The target was D,D-heptose 1,7-bisphosphate phosphatase from Ferroplasma.

Target sequence: MAGKRKAVFVDRDGTLNYDTGYTHKLSDLKIYDDIIPILKEYYDQNYIIIVVTNQSGIGREYYTVEDMEAFNNKLAEELMKYGVKIEEFFYCPHLPDQGCKCRKPGTGMIEEAAKKYNIDIKNSVVIGDRTSVDGTMARKLGIKFIKVHGYD

Starting minibinder sequence: QPLSPEAREFKRLLRELKRVSERMLESGGDPALRREVHALMRQVVAAYMKAKPGADKKRFARRLQHRYFDR

Backbone model:
Amino acid sequence: MAGKRKAVFVDRDGTLNYDTGYTHKLSDLKIYDDIIPILKEYYDQNYIIIVVTNQSGIGREYYTVEDMEAFNNKLAEELMKYGVKIEEFFYCPHLPDQGCKCRKPGTGMIEEAAKKYNIDIKNSVVIGDRTSVDGTMARKLGIKFIKVHGYD
Amino acid sequence: QPLSPEAREFKRLLRELKRVSERMLESGGDPALRREVHALMRQVVAAYMKAKPGADKKRFARRLQHRYFDR
Repeated sequence: MAGKRKAVFVDRDGTLNYDTGYTHKLSDLKIYDDIIPILKEYYDQNYIIIVVTNQSGIGREYYTVEDMEAFNNKLAEELMKYGVKIEEFFYCPHLPDQGCKCRKPGTGMIEEAAKKYNIDIKNSVVIGDRTSVDGTMARKLGIKFIKVHGYD
Repeated sequence: QPLSPEAREFKRLLRELKRVSERMLESGGDPALRREVHALMRQVVAAYMKAKPGADKKRFARRLQHRYFDR
């Protein structure tokens, strides 16, 4: 009987890397020390690691999708050195007032990822630094939220 | 040292911005609350510049937008 996979849905800015405000420059990449062992524990238990991130800087035209992808690729490369594979980055490029379905605390990015990777959402977890955004997204799905760092 | 009147007003407005921003998120982006957040951001920027006249207004305004509206 083929089983669905469990996932870690992890936020990018303020969770994986330090948030410099519309973070997109490779020179700004700095990874939090404490997130790596947390992700490694889940990865070693066969959780698929998926990033879900609001990237309103794209909608504001402060940087491009290509700029974001270059940053994401470098971040994934650095995490791979610790044995943590990011399967895919899902992002929302929209402004808060555009009425999209993907922007957190909406669940659209998680729903898309779950369809693509056959994810067992109910047994998955959300990791992030903002209760009002990442925590609310997790609550809407009825799944565990792990808060790291302090947005507040 | 006690805060200057300008610094006290800046802190008061920033607290209000945080509170209204959280209400905006909880409401799913209510248009009236969005307008209130925008108005408060302008007031916070103005108060910041009074408290720190030599500071970079555009950089501060952009960080504020990111923290309380976009992120």

All structures and binding effects described here were predicted by computation, not measured.

The first mutant changed H to M at position 66, in the binder's third helix, and was expected to be a weaker binder than the start. The histidine had rested against target G21 and Y22, whereas the mutant could not be placed reliably on the target. A flexible methionine may be a poor substitute for a flat, polar ring against this loop. The start remained the parent sequence.

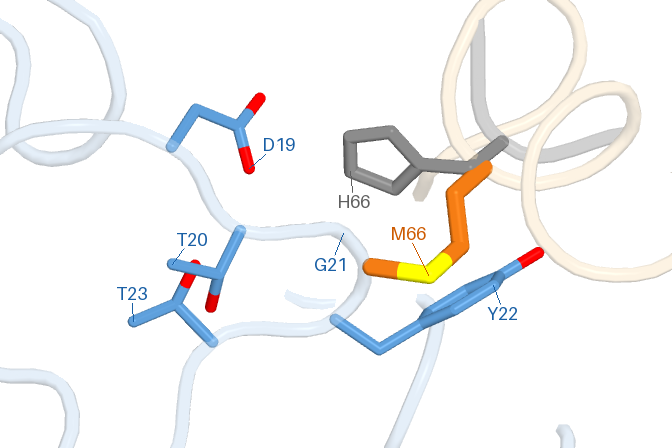
H to M at position 66, overlaid on the parent's pose near target G21 and Y22, with the old side chain gray, the new one orange and target residues blue. Dashes in these pictures mark polar contacts in a single prediction; the description keeps to bonds found in a majority of the models.

Changing R to Y at position 62, in the same helix, also gave a weaker predicted binder. The arginine had lain against target Y22 and Y62. Although another aromatic ring might seem a natural partner for those tyrosines, no dependable complex emerged to show what went amiss. The arginine stayed.

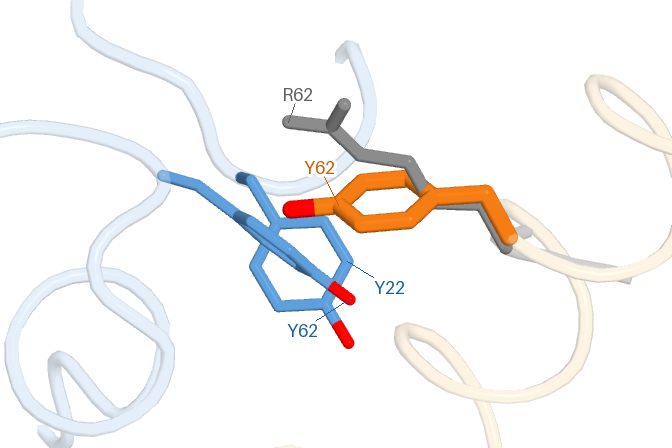
R to Y at binder position 62, overlaid on the parent's pose beside target Y22 and Y62.

With E to D at position 22, in the first helix, the next mutant was expected to be a stronger binder. The glutamate had made no lasting contact, but aspartate touched target S132 and hydrogen-bonded to it. Binder H66 also gained a backbone hydrogen bond with target Y22. Since the charge was unchanged, the shorter side chain probably placed its carboxylate better. This mutant became the parent sequence.

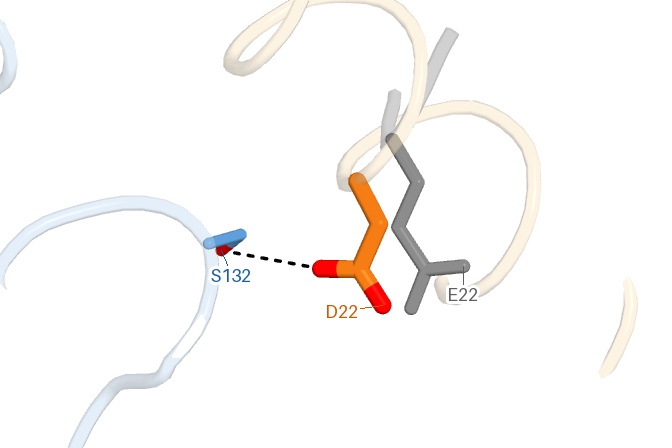
E to D at position 22, with target S132.

At the binder's C-terminus, R to N at position 71 left predicted binding about the same. In this parent, the arginine made a backbone hydrogen bond with target N54 and lay against the like-charged target R130. Asparagine kept only the R130 contact, so relief from repulsion may have balanced the lost bond. The mutation was not kept.

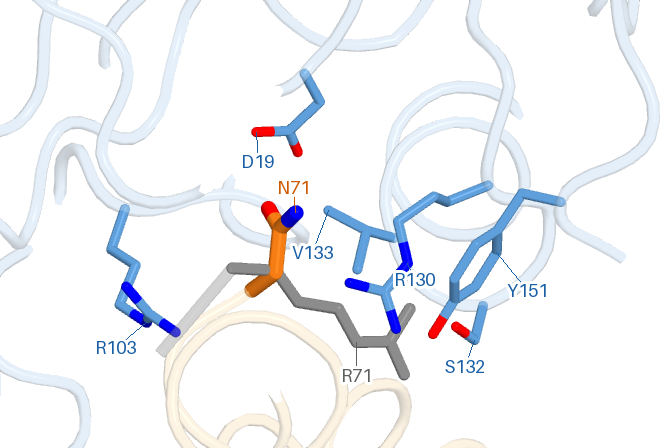
R to N at position 71, with target D19, R103, R130 and Y151.

A double mutant, R to L at position 62 and D to H at position 70, was expected to be a much weaker binder. Binder D70 had formed a salt bridge with target R60, a hydrogen bond to Y22 and backbone hydrogen bonds with S56 and R103. The mutant had no convincing bound arrangement. Losing the acid was a plausible cause, though the pair did not separate the two effects, and it was set aside.

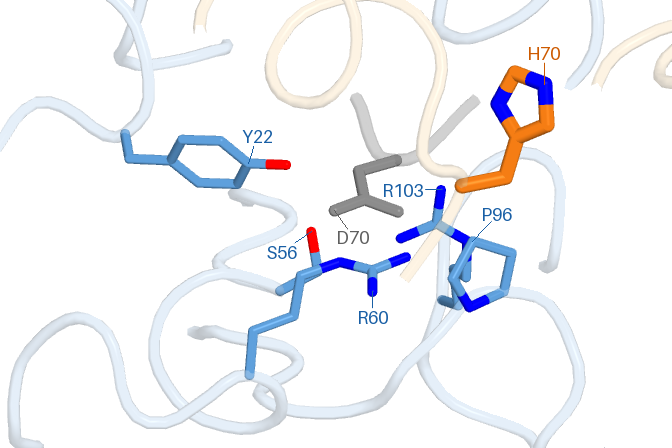
D to H at position 70, overlaid on the parent's pose among target Y22, S56, R60 and R103.

Pairing R to W at position 67 with R to Y at position 71 made for a far weaker predicted binder. Binder R67 had leaned on target Y151 and shared a backbone hydrogen bond with it, while R71 lay by target R130. The mutant's placement was uncertain. Rigid rings may have fitted poorly where flexible, charged chains had been, but neither could be blamed alone. Both arginines stayed.

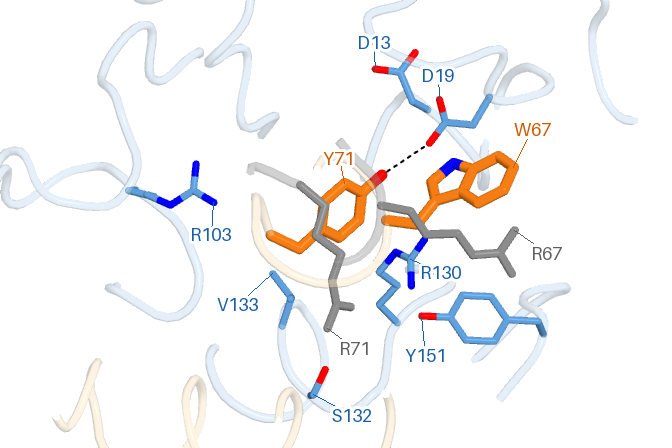
R to W at position 67 and R to Y at position 71, with target D13, D19, R130 and Y151.

The next mutant combined R to L at position 62 with F to Y at position 69, and was expected to be a stronger binder. Leucine kept the contact with target Y62 but gave up Y22. The new tyrosine sat against target P96, as phenylalanine had, and added a backbone hydrogen bond with R103. That bond could reflect a small shift of the helix, though either mutation might have supplied the benefit. Both entered the parent sequence. Leucine's acceptability here also suggested that histidine at position 70 had caused the earlier pair's decline.

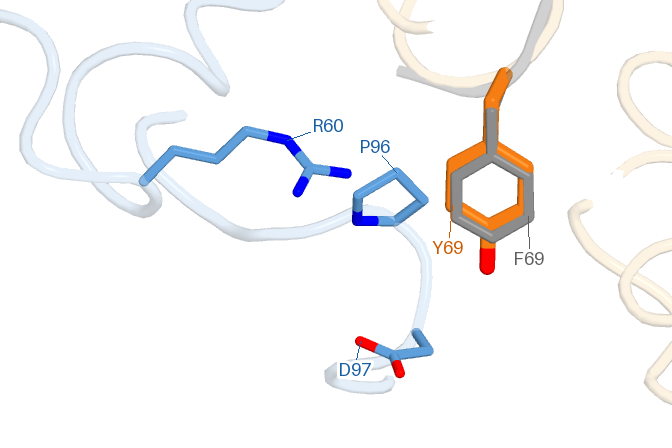
F to Y at position 69, with target R60, P96 and D97.

Mutating D to M at position 22 weakened predicted binding. By now the aspartate formed a salt bridge with target R130 as well as its hydrogen bond to S132. Methionine still touched S132 but made neither polar interaction, suggesting that simply filling the space was not enough. Aspartate was retained.

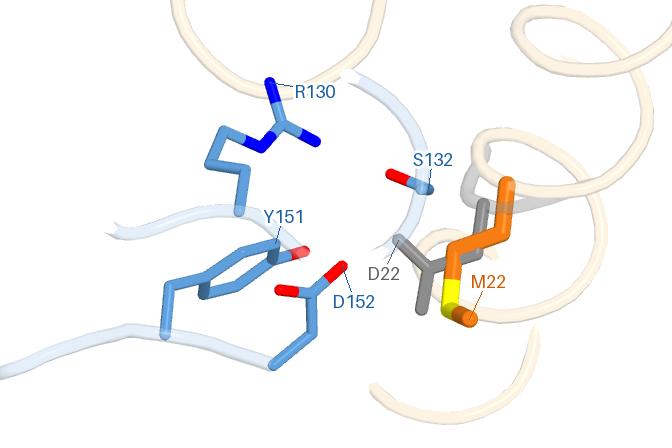
D to M at position 22, with target R130, S132, Y151 and D152.

After L to F at position 62, the binder was expected to be about as strong as the parent sequence. Phenylalanine reached both target Y22 and Y62, but binder Y69 lost its backbone hydrogen bond with target R103, perhaps an even trade. A ring was therefore tolerable in this background, so aromaticity alone seemed not to explain the earlier tyrosine result. Leucine stayed.

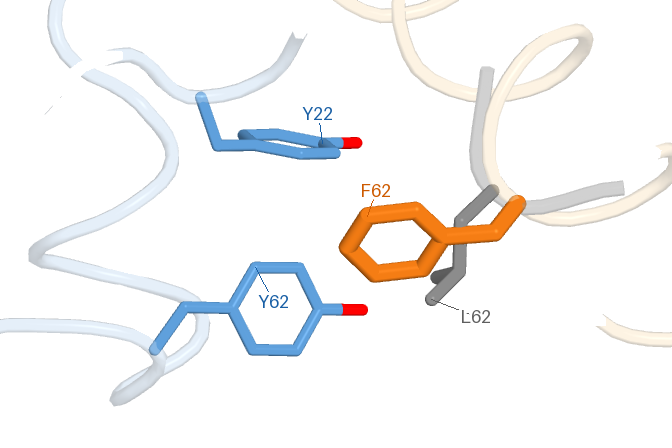
L to F at binder position 62, beside target Y22 and Y62.

The single mutation D to L at position 70 produced a much weaker predicted binder. The aspartate had been nestled among target Y22, S56, R60 and P96, hydrogen-bonding to the tyrosine and serine and pairing with the arginine's charge. Leucine has a similar branched shape but none of that polar chemistry, which probably explained why no reliable complex was found. It was discarded.

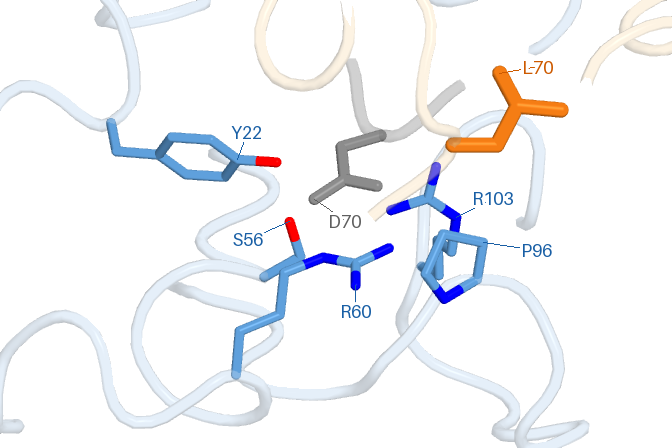
D to L at position 70, overlaid on the parent's pose among target Y22, S56, R60 and P96.

In the first helix, S to Q at position 21 came together with D to S at position 22, and the mutant was expected to be a far weaker binder. Binder S21 had only grazed target R130 and Y151, while D22 held R130 and S132. The mutant's binding mode was unresolved. Removing the charge probably hurt, as with methionine, and the larger glutamine may have added crowding. Neither was carried forward.

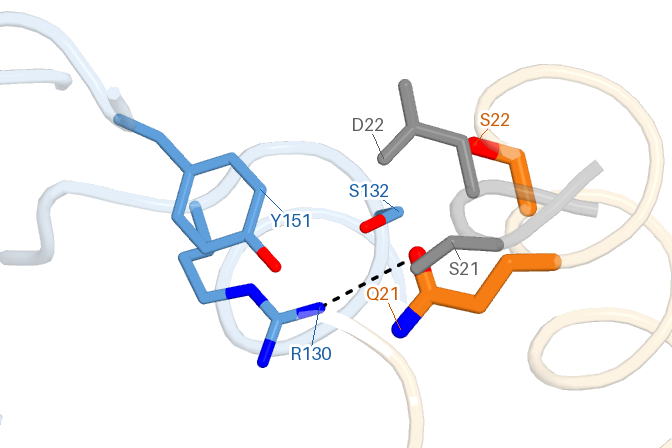
S to Q at position 21 and D to S at position 22, with target R130, S132 and Y151.

For E to K at position 26 plus H to N at position 66, predicted binding fell sharply. Binder E26 had been at the fringe of target P105, S132 and T136, whereas H66 lay on target G21 and Y22 and hydrogen-bonded to D19. Either the charge reversal or the lost ring could have mattered, and there was no trustworthy model of the complex to distinguish them. The parent sequence stood.

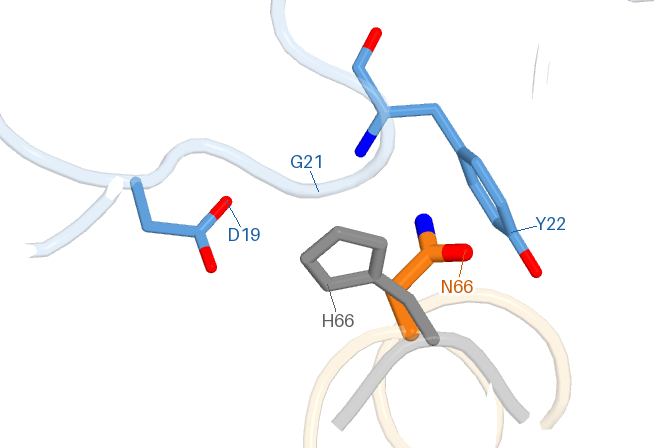
H to N at position 66, overlaid on the parent's pose near target D19, G21 and Y22.

A mutant carrying F to Y at position 10 and Q to P at position 65 was likewise expected to be a much weaker binder. Binder F10 had no consistent target contact, but Q65 had hydrogen-bonded to target Y22, R60 and Y62. Proline lacks glutamine's side-chain amide and tends to break helices, making it the likelier reason that the mutant found no clear seat on the target. The pair was dropped.

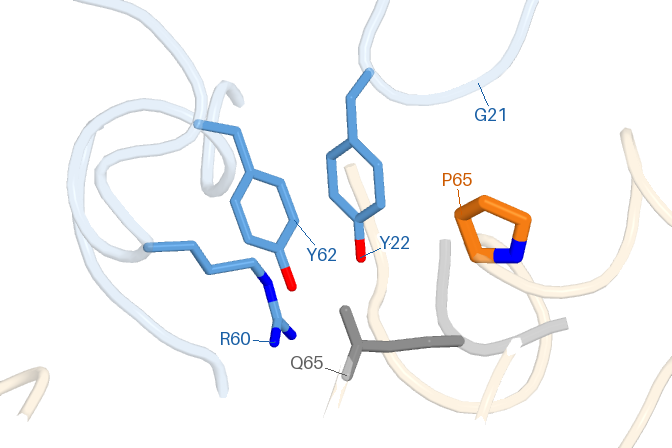
Q to P at position 65, with target G21, Y22, R60 and Y62.

With L to A at position 25, the mutant was expected to be a much stronger binder. Leucine had contacted target V133, while alanine sat against S132. Binder S21 gained a hydrogen bond to target R130, and binder R71 left that like-charged neighbor. It now formed salt bridges with target D11, D19 and D129, as it had in the starting design. The smaller side chain may have let the first helix settle more snugly. This mutant became the parent sequence.

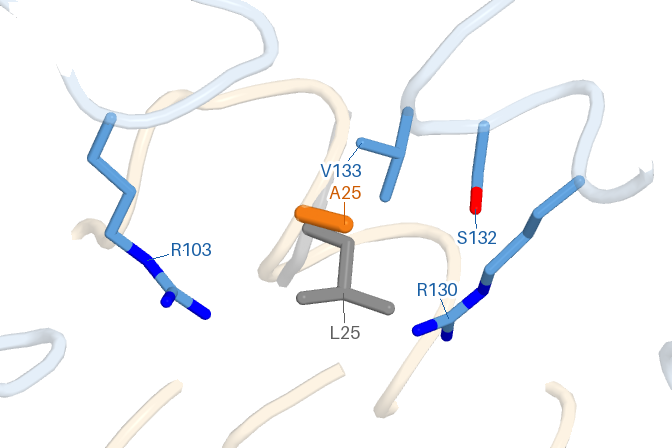
L to A at position 25, with target R103, R130, S132 and V133.

Changing A to T at position 25 gave a far weaker predicted binder. Threonine touched target P105 and V133 in addition to S132, so broader contact did not mean a better fit. Together with the leucine result, this suggested a tight space best suited to a methyl group. Threonine is also less favorable in helices. Alanine was kept.

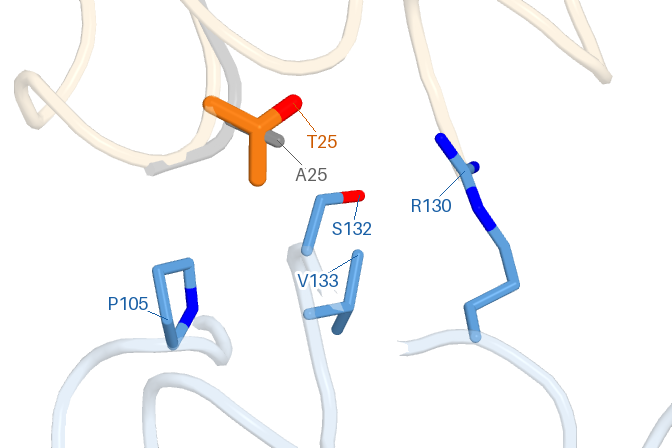
A to T at position 25, with target P105, R130, S132 and V133.

One residue along, E to H at position 26 was expected to yield a weaker binder. Glutamate had rested on target S132, and histidine instead hydrogen-bonded to T136. That exchange did not by itself explain the decline, although the lost negative charge may have contributed. Glutamate remained.

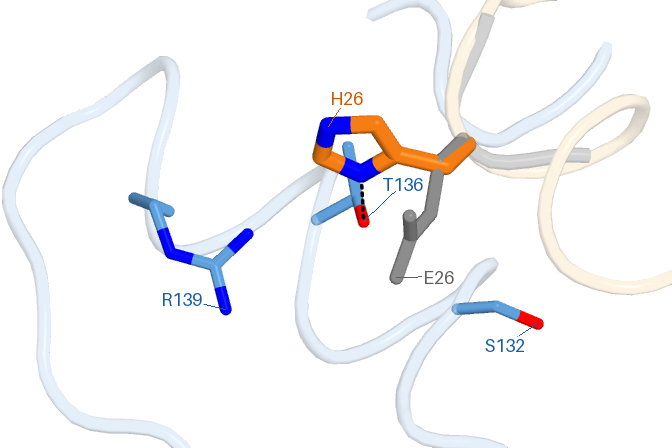
E to H at position 26, with target S132, T136 and R139.

Combining D to Y at position 22 with R to L at position 71 greatly weakened predicted binding. The tyrosine still touched target S132 but lacked aspartate's polar links to S132 and R130. Leucine lay against target R130 and V133, with a backbone hydrogen bond to N54, in place of arginine's salt bridges to the acidic cluster. Binder S21 and Y69 also lost hydrogen bonds, and new ones from binder R34 and R67 apparently did not compensate. Each mutation's share was unclear, and neither was adopted.

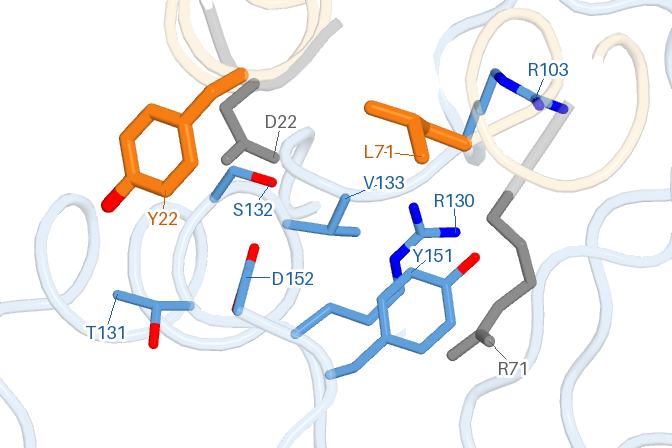
D to Y at position 22 and R to L at position 71, with target R130, S132, V133 and Y151.

The best design carried E to D at position 22, L to A at position 25, R to L at position 62 and F to Y at position 69. Its interface was modelled with confidence, and it was expected to be a much stronger binder than the start.

Final sequence: QPLSPEAREFKRLLRELKRVSDRMAESGGDPALRREVHALMRQVVAAYMKAKPGADKKRFALRLQHRYYDR

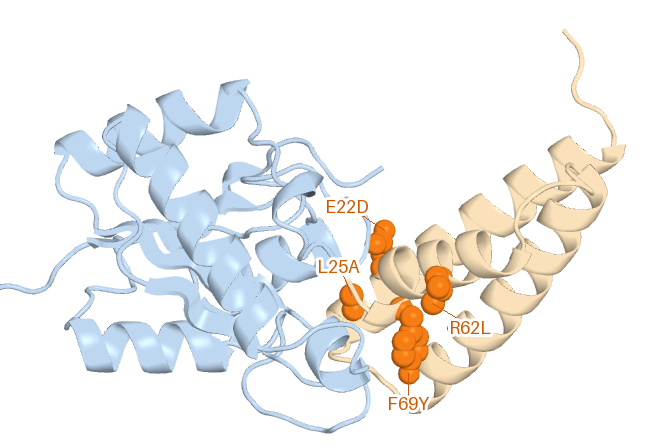
The whole final complex, with the target pale blue, the binder pale orange and side chains that differ from the start as orange spheres.

Against this target, the predictions favored a largely polar grip from the binder's third helix. Aspartate at position 70, engaging target Y22, S56 and R60, had the clearest support, and histidine at 66 suited the target's G21 and Y22 loop. Glutamine at 65 hydrogen-bonded to the neighboring surface, though it was never mutated alone. Leucine or phenylalanine at 62 served against target Y62, alongside tyrosine at 69 on target P96. Arginine at 71 reached target D11, D19 and D129, but asparagine did as well in a parent that lacked those salt bridges.

In the first helix, the predictions favored short side chains facing target R130 and S132: serine at 21, aspartate at 22 and especially alanine at 25. Glutamate was preferred to histidine at 26. They argued against removing the acids at 22 or 70, enlarging position 25, or placing tyrosine at 62 or methionine at 66. On the less direct evidence of double mutants, they also disfavored proline at 65 and aromatic rings at both 67 and 71.